The target is a Rho termination factor-like N-terminal domain-containing protein, or possibly one domain of it: MRKYEKMNQVYTVQEGSLLEAQLIADGFEEVIEDGQIAEILATYSLSEMTLAELKALAKEKGIEGYSTKSKDELLEVLNGQI

The starting binder is a nanobody of 118 residues: EVQLQASGGGLVQPGGSLRLSCAASGITVSTYNMSWYRQAPGKQREVVATIESDGYTWYQDSVEGRFTISRDMAKNTVYLQMNSLKPEDTAVYFCNARPDFYFRDRYWGQGTQVTVSS

The predicted pose of the binder on its target:
Amino acid sequence: MRKYEKMNQVYTVQEGSLLEAQLIADGFEEVIEDGQIAEILATYSLSEMTLAELKALAKEKGIEGYSTKSKDELLEVLNGQI
Amino acid sequence: EVQLQASGGGLVQPGGSLRLSCAASGITVSTYNMSWYRQAPGKQREVVATIESDGYTWYQDSVEGRFTISRDMAKNTVYLQMNSLKPEDTAVYFCNARPDFYFRDRYWGQGTQVTVSS
Repeated sequence: MRKYEKMNQVYTVQEGSLLEAQLIADGFEEVIEDGQIAEILATYSLSEMTLAELKALAKEKGIEGYSTKSKDELLEVLNGQI
Repeated sequence: EVQLQASGGGLVQPGGSLRLSCAASGITVSTYNMSWYRQAPGKQREVVATIESDGYTWYQDSVEGRFTISRDMAKNTVYLQMNSLKPEDTAVYFCNARPDFYFRDRYWGQGTQVTVSS
């Protein structure tokens, strides 16, 4: 199950479902929980992480302006922090 | 059954071009993060380019400006256009499909050999 949010709306949906595709198309963003971040870091290099995963990691690390950064910008900042 | 069929590899001279194709069945490429990886002899497999489900593209520094990842929704196919090829691009190239935010059920295609030699 994945959790998606937009403004004050939150939905939890099955991975790969039509509902998930509709939420993504409507501009909902996945909520990556703290436990998922630890698992992602244990599994993938930073370069293998999605933009959303890198933003969630940057947010956890307290990096300003993370929401507007590109993947290359996030990789540069995060390599110094982890 | 999910299948990723990679093709389009070959032998090419430095400065040449190749276009790799990854035809998918059992998944819809628009709902997955699609990546090209490569593995040169004696080296670890590395991610070269990614097109995320929402269309965001990323490239490894060594190929940025030379490689272009794209997808054709009607053919359920992902492409890697490789221009200005160098000997260091010589590797087996793999297509990979990863669901958004959950990486446990990712899929791999068989590799296609790219050899850049004069």

Residues are numbered sequentially along each chain, not by an antibody scheme. All structures and shifts in binding here come from computation, not experiment.

The site is largely helical. In the starting model, the binder's CDR2 residues Glu52, Tyr56 and Trp58 cover a patch formed by target Thr50, Leu51, Lys71, Asp72 and Leu75. In CDR3, Arg98 pairs with target Glu53, Phe103 lies against target Glu39, Ile40 and Tyr44, and residues 100 to 102 gather around target Arg2. Binder framework Tyr37 hydrogen-bonds to target Glu48. Each candidate is built from and compared with the parent sequence, the best design up to that point.

## Candidate 1: Asp100→Ser

Binder Asp100, in CDR3, rests against target Arg2. With serine in its place, predicted binding is stronger, and this becomes the parent sequence. Ser100 touches target Glu15, and the backbone of binder Arg98 gains a hydrogen bond to target Arg2. Removing a negative charge near Glu15 probably eases repulsion.

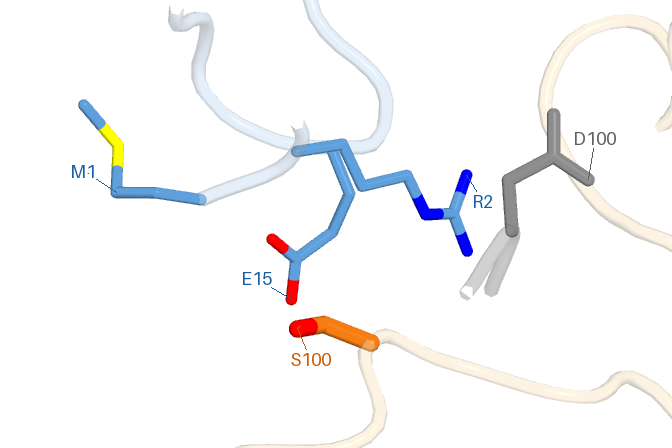
Asp100→Ser beside target Met1, Arg2 and Glu15, with the old side chain gray, the new one orange and target residues blue. Each close-up shows one of several predicted models, with close polar atoms joined by dashes; some don't hold up in repeat predictions, and the text doesn't count them.

## Candidate 2: Trp58→Asp

Trp58 in CDR2 lies against target Lys71 and Leu75 and hydrogen-bonds to Asp72. Predicted binding is far weaker with aspartate, so the change is dropped. No reliable bound arrangement emerges. Aspartate likely leaves Leu75 uncovered while bringing a like charge toward Asp72.

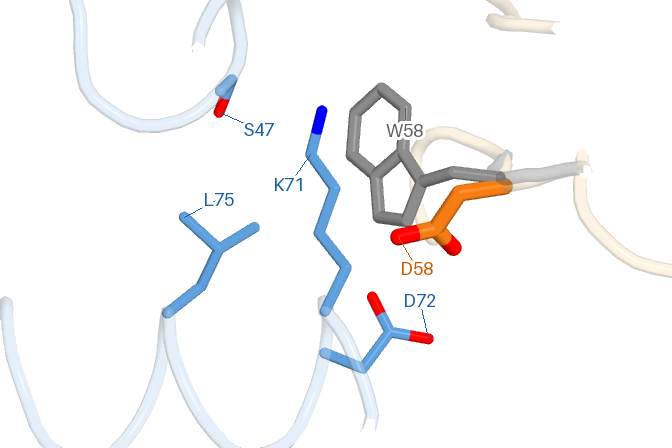
Trp58→Asp, overlaid on the parent pose with target Ser47, Lys71, Asp72 and Leu75.

## Candidate 3: Glu52→Trp

Binder Glu52, also in CDR2, contacts target Thr50 and Leu51 and hydrogen-bonds to the Leu51 backbone. Tryptophan makes predicted binding much weaker, and the parent sequence stands. The binder cannot be placed with confidence. The bulky ring may crowd the site, and it cannot accept a hydrogen bond as a carboxylate does.

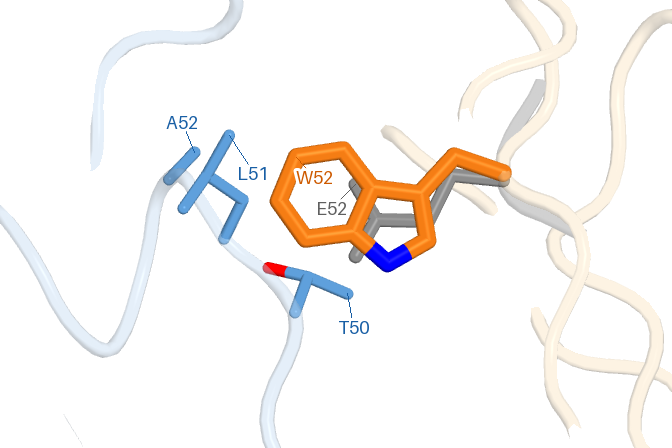
Glu52→Trp, overlaid on the parent pose near target Thr50, Leu51 and Ala52.

## Candidate 4: Glu52→Leu

Leucine is closer in size to the glutamate that bonds to the backbone of target Leu51. This candidate is also predicted to bind far more weakly, with no dependable pose, and Glu52 stays. Loss of the polar contact now looks a likelier explanation than bulk alone.

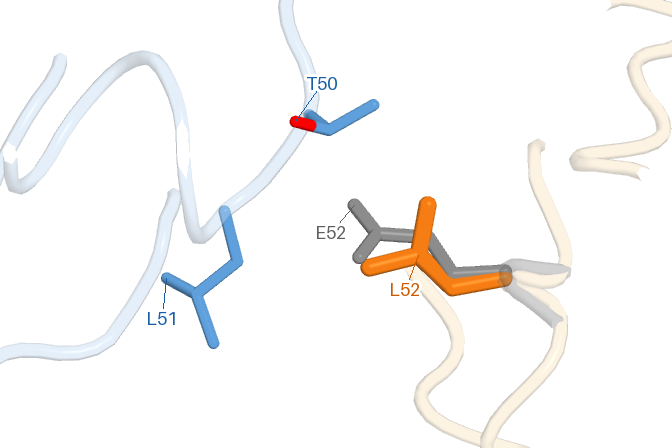
Glu52→Leu, overlaid on the parent pose beside target Thr50 and Leu51.

## Candidate 5: Trp58→Tyr

Tyrosine offers a smaller ring and a hydroxyl where binder Trp58 meets target Lys71, Asp72 and Leu75. The result is much weaker predicted binding, and tryptophan is retained. The complex has no convincing geometry. Aromatic character seems insufficient, perhaps because the site needs the indole's breadth or the exact position of its NH donor.

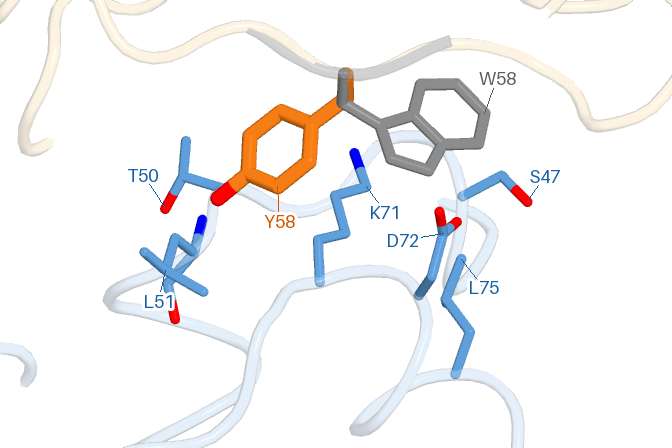
Trp58→Tyr, overlaid on the parent pose among target residues including Lys71, Asp72 and Leu75.

## Candidate 6: Tyr56→Asn

Tyr56 in CDR2 leans on target Leu51 and Lys71 and hydrogen-bonds to the Lys71 backbone. Predicted binding weakens sharply with asparagine, which is not kept. No trustworthy pose results. Asparagine can form hydrogen bonds, but it is probably too short to reach that backbone and too polar to cover Leu51.

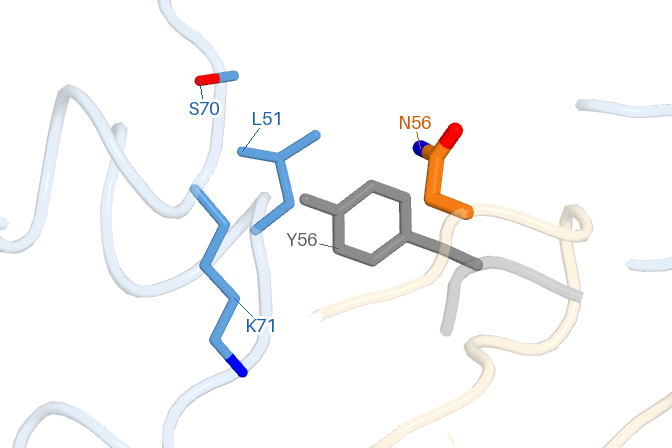
Tyr56→Asn with target Leu51, Ser70 and Lys71.

## Candidate 7: Thr31→His and Tyr56→Leu

Thr31 in CDR1 touches target Gly16 and Ala21, and its backbone bonds to target Arg2. Binder Tyr56 spans target Leu51 and Lys71. Together the changes give weaker predicted binding, and neither is carried forward.

The pose moves, with His31 keeping only Ala21 and Leu56 only Leu51. CDR3 also loses contacts with target Met1, Glu15 and Ile40. The missing hydrogen bonds plausibly contribute, though this pair does not show what each change costs.

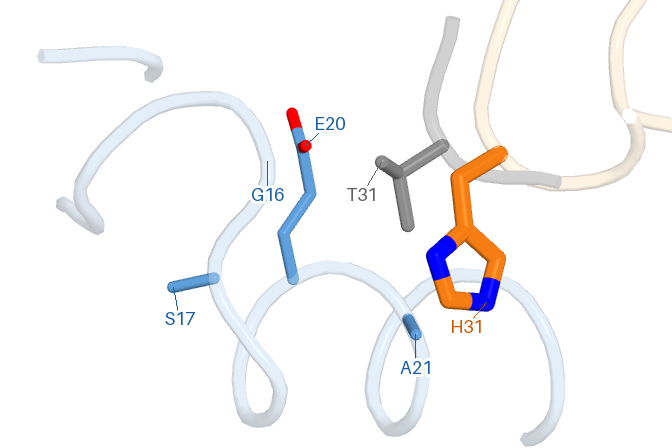
Thr31→His near target Gly16, Ser17, Glu20 and Ala21.

## Candidate 8: Asn33→Thr and Ser53→Tyr

Asn33 in CDR1 grazes target Thr50, and Ser53 in CDR2 only just reaches target Ile24. Predicted binding is about the same, so the parent sequence remains.

Thr33 stays peripheral, while Tyr53 meets target Arg2 and hydrogen-bonds to Glu30. Binder Asp54 picks up target Ile24, and binder Ser100 replaces the Arg98 backbone in bonding to Arg2, but contacts with target Ala21 and Glu15 are lost. The gains and losses appear to cancel.

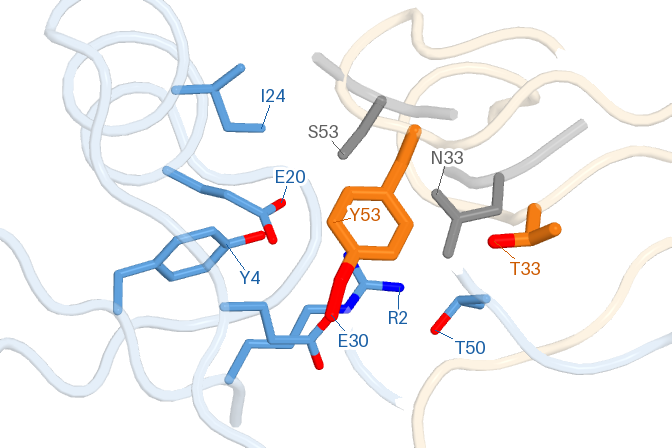
Ser53→Tyr and Asn33→Thr among target residues including Arg2, Ile24, Glu30 and Thr50.

## Candidate 9: Tyr56→Phe

This change removes only the hydroxyl from the binder ring that contacts target Leu51 and Lys71. Binding is predicted to be far weaker, and Tyr56 stays. The binder's placement becomes uncertain, which suggests that the hydroxyl's bond to the Lys71 backbone helps hold the ring in position.

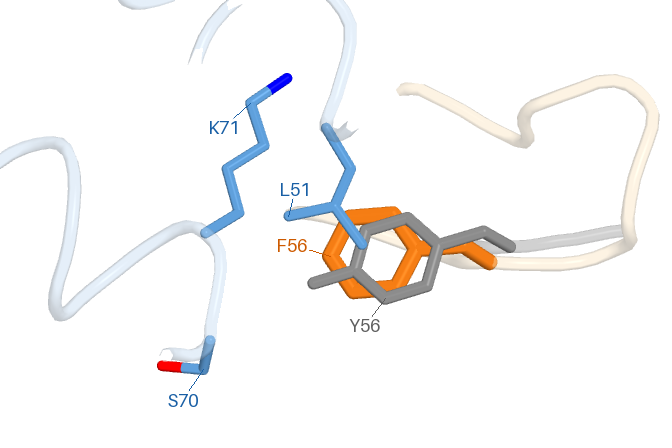
Tyr56→Phe beside target Leu51, Ser70 and Lys71.

## Candidate 10: Tyr56→Asp and Ser100→Asp

Aspartates replace binder Tyr56, which lies on target Leu51 and Lys71, and binder Ser100, which touches target Glu15. The pair has much weaker predicted binding and is discarded. There is no reliable pose to inspect. Both changes may contribute, since one removes the tyrosine and the other undoes the first candidate's gain.

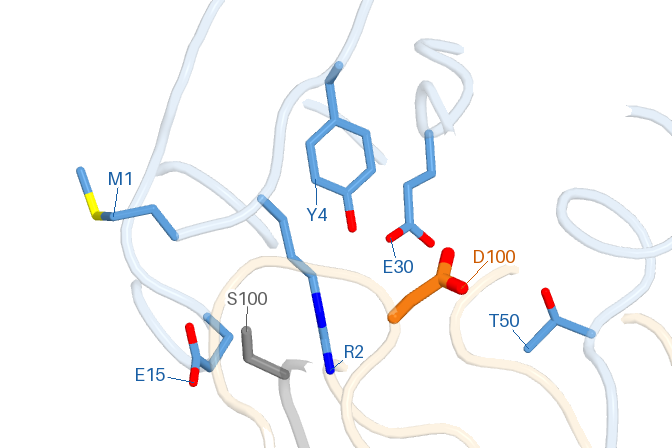
Ser100→Asp, overlaid on the parent pose with target residues including Arg2, Glu15 and Glu30.

## Candidate 11: Tyr59→Asn

Tyr59 in CDR2 makes only glancing contact with target Asp72. Asparagine leaves predicted binding essentially unchanged and is not adopted. Asn59 is just as marginal, although binder Arg98 loses its backbone bond to target Arg2. Position 59 seems to contribute little.

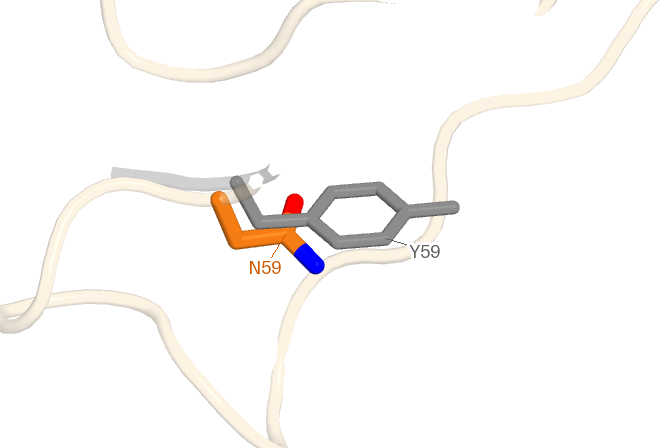
Tyr59→Asn, with no target residue close enough to draw.

## Candidate 12: Tyr56→Leu

Leucine now appears alone, replacing the binder tyrosine that bridges target Leu51 and Lys71. Predicted binding is weaker, and the parent sequence holds.

Leu56 keeps Leu51 but loses Lys71 and its hydrogen bond, the likely cost. Binder Phe101 gains target Ile32 and Glu53, while binder Arg98 loses its bond to target Arg2. The contacts do not explain why leucine fares better than phenylalanine, when both lack the hydroxyl.

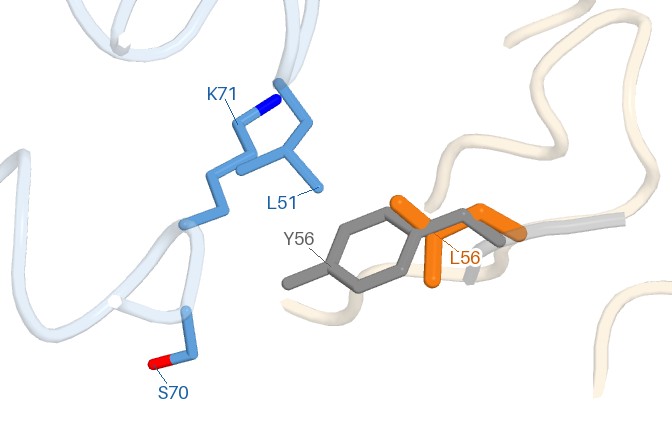
Tyr56→Leu with target Leu51, Ser70 and Lys71.

## Candidate 13: Pro99→Lys and Arg106→Ile

In CDR3, Pro99 brushes target Arg2, while Arg106 lies against target Tyr44 and forms a salt bridge with Glu48. Predicted binding comes out stronger, and both changes join Ser100 in the parent sequence.

The new side chains do little directly: Lys99 skims target Glu53 and Ile106 skims Tyr44. The binder repositions, however. Its Ser100 now hydrogen-bonds to target Thr50 and touches Glu53, its Val47 reaches target Glu48, and its Thr31 leaves target Arg2, Gly16 and Ala21. Replacing proline may free the loop to settle differently, but neither change can be credited alone.

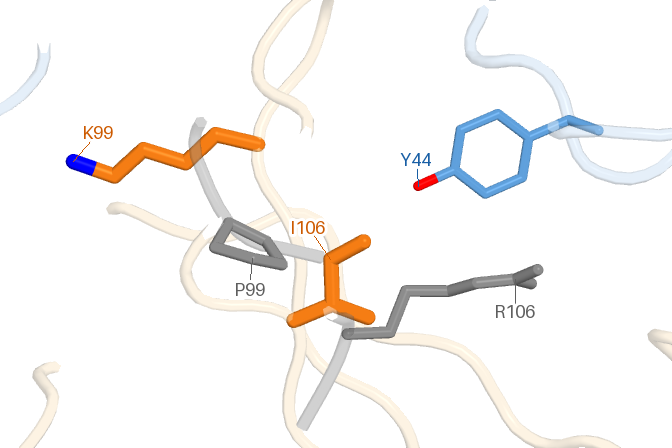
Arg106→Ile and Pro99→Lys with target Tyr44, the old binder overlaid on the new pose.

## Candidate 14: Phe103→Gly and Ile106→Arg

Phe103 in CDR3 sits against target Glu39, Ile40 and Tyr44, and binder Ile106 is at the fringe of Tyr44. Far weaker predicted binding follows, and both changes are dropped. No well-defined complex forms in the model. Glycine probably leaves a hydrophobic patch bare, though the returning arginine may also matter.

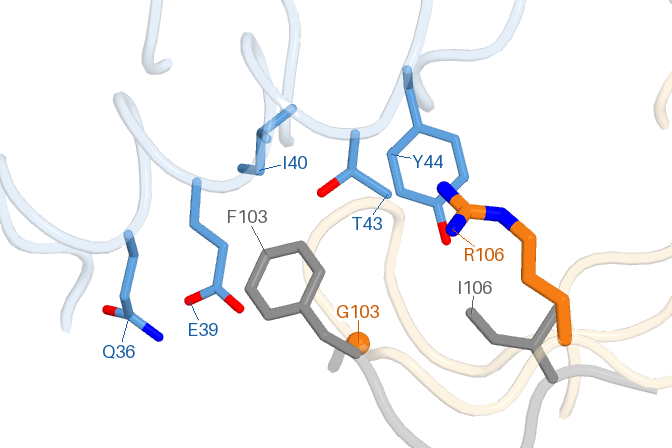
Phe103→Gly and Ile106→Arg, overlaid on the parent pose with target residues including Glu39, Ile40 and Tyr44.

## Candidate 15: Ser100→Tyr

Binder Ser100 fits against target Thr50 and Glu53, hydrogen-bonding to the threonine. With tyrosine, predicted binding is much weaker, so serine stays. Tyr100 touches target Glu30, Thr50, Ala52 and Glu53 but lacks the hydrogen bond. Broader contact apparently cannot replace a small, well-placed hydroxyl.

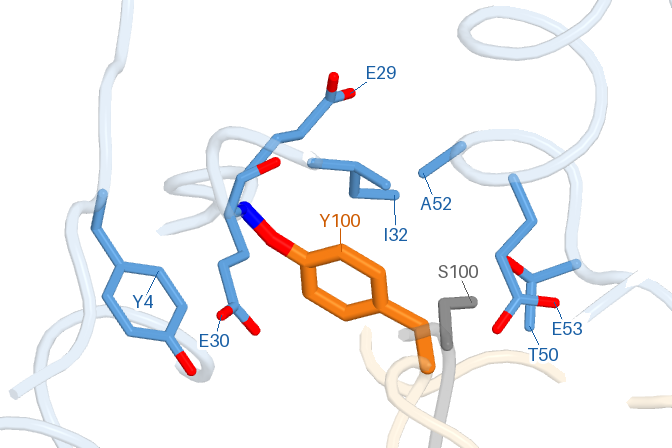
Ser100→Tyr among target residues including Glu30, Thr50, Ala52 and Glu53.

## Candidate 16: Glu52→Met and Phe101→Tyr

Binder Glu52 bonds to the target Leu51 backbone. Phe101 in CDR3 nestles among target Ile32, Ile40, Ala52, Glu53 and Ala56, with its own backbone bonded to Glu53. Predicted binding is far weaker, and the pair is set aside.

The pose is unresolved. Methionine lacks the carboxylate, like the earlier replacements at 52, and a hydroxyl may suit Phe101's mostly nonpolar surroundings poorly. The two effects cannot be separated.

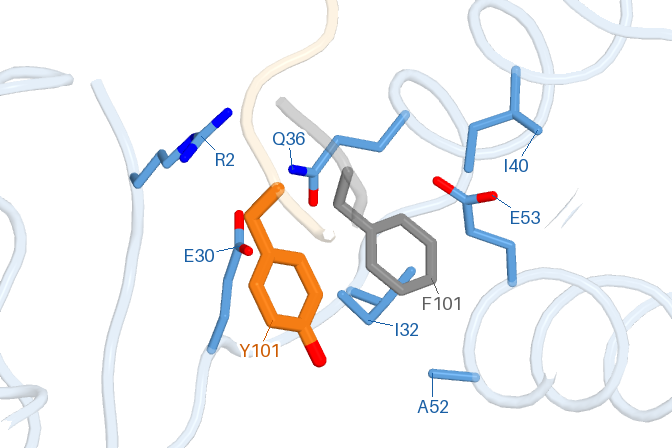
Phe101→Tyr, overlaid on the parent pose with target residues including Ile32, Ile40, Ala52 and Glu53.

## Candidate 17: Ile106→Ser

Binder Ile106 has only faint contact with target Tyr44. Serine gives much weaker predicted binding and is not kept. Ser106 makes no lasting target contact, and binder Arg98, Ser100 and Phe101 lose interactions with target Tyr44, Thr50 and Ala52, respectively. Isoleucine's own contact hardly explains so large an effect, so it may support the shape of CDR3.

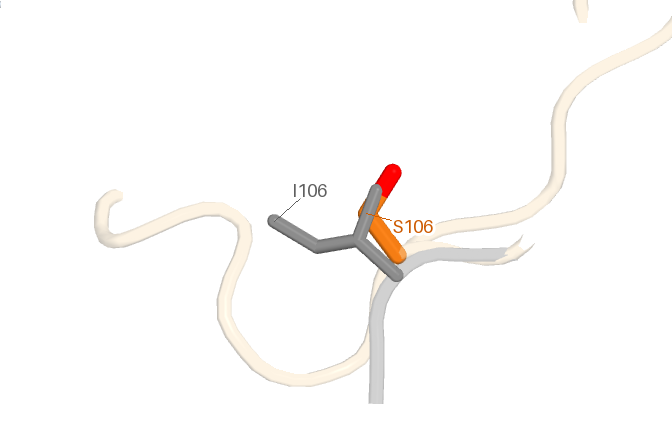
Ile106→Ser, with the old binder overlaid on the new pose and no target residue near enough to draw.

## Candidate 18: Trp58→Ser

In the current pose, binder Trp58 covers target Ser47, Lys71 and Leu75 and bonds to Asp72. The serine candidate is predicted to bind far more weakly, leaving the parent sequence in place. It finds no credible pose. Like aspartate and tyrosine, serine probably cannot reproduce the indole's combination of surface and hydrogen-bond geometry.

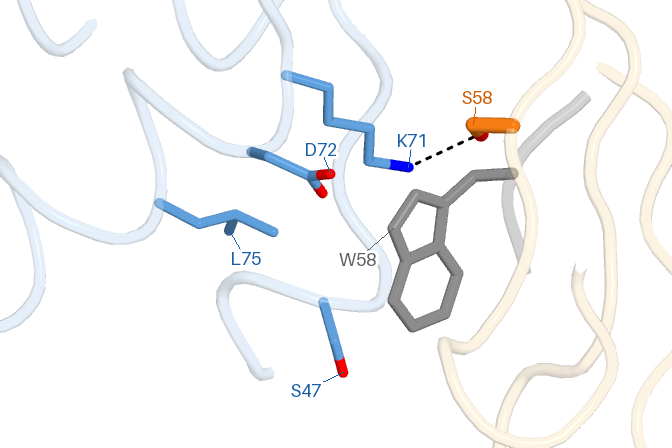
Trp58→Ser with target Ser47, Lys71, Asp72 and Leu75.

## The final design

The best design overall is candidate 13: EVQLQASGGGLVQPGGSLRLSCAASGITVSTYNMSWYRQAPGKQREVVATIESDGYTWYQDSVEGRFTISRDMAKNTVYLQMNSLKPEDTAVYFCNARKSFYFRDIYWGQGTQVTVSS

It carries Pro99→Lys, Asp100→Ser and Arg106→Ile, all in CDR3. Its predicted binding is far stronger than that of the starting binder, and its interface is modelled with moderate confidence.

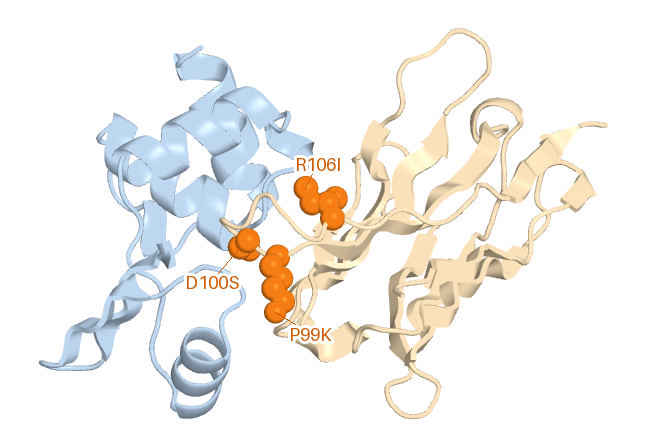
The final complex, with the target pale blue, the binder pale orange and the side chains that differ from the start as orange spheres.

## What this target wants from a binder

The predictions favor keeping three CDR2 residues: Glu52 as an acceptor for the target Leu51 backbone, Tyr56 with both ring and hydroxyl for target Leu51 and Lys71, and Trp58 as a broad ring and donor for target Leu75 and Asp72. Every replacement tried at these positions weakens predicted binding, even swaps between aromatic residues.

In CDR3, the favored model sets Arg98's positive charge against target Glu53, and the hydrophobic rings of Phe101 and Phe103 over the surface around target Ile32, Ile40 and Tyr44. Framework Tyr37 and Val47 meet target Glu48. None of these binder residues is changed alone, so their roles rest mainly on modelled contacts. Position 100 does best with small, neutral serine, and hydrophobic Ile106 is favored alongside Lys99 despite little direct contact.

The predictions argue against acidic or bulky residues at binder position 100, serine at 106, and any change that gives up CDR2's hydrogen bonds to the target backbone.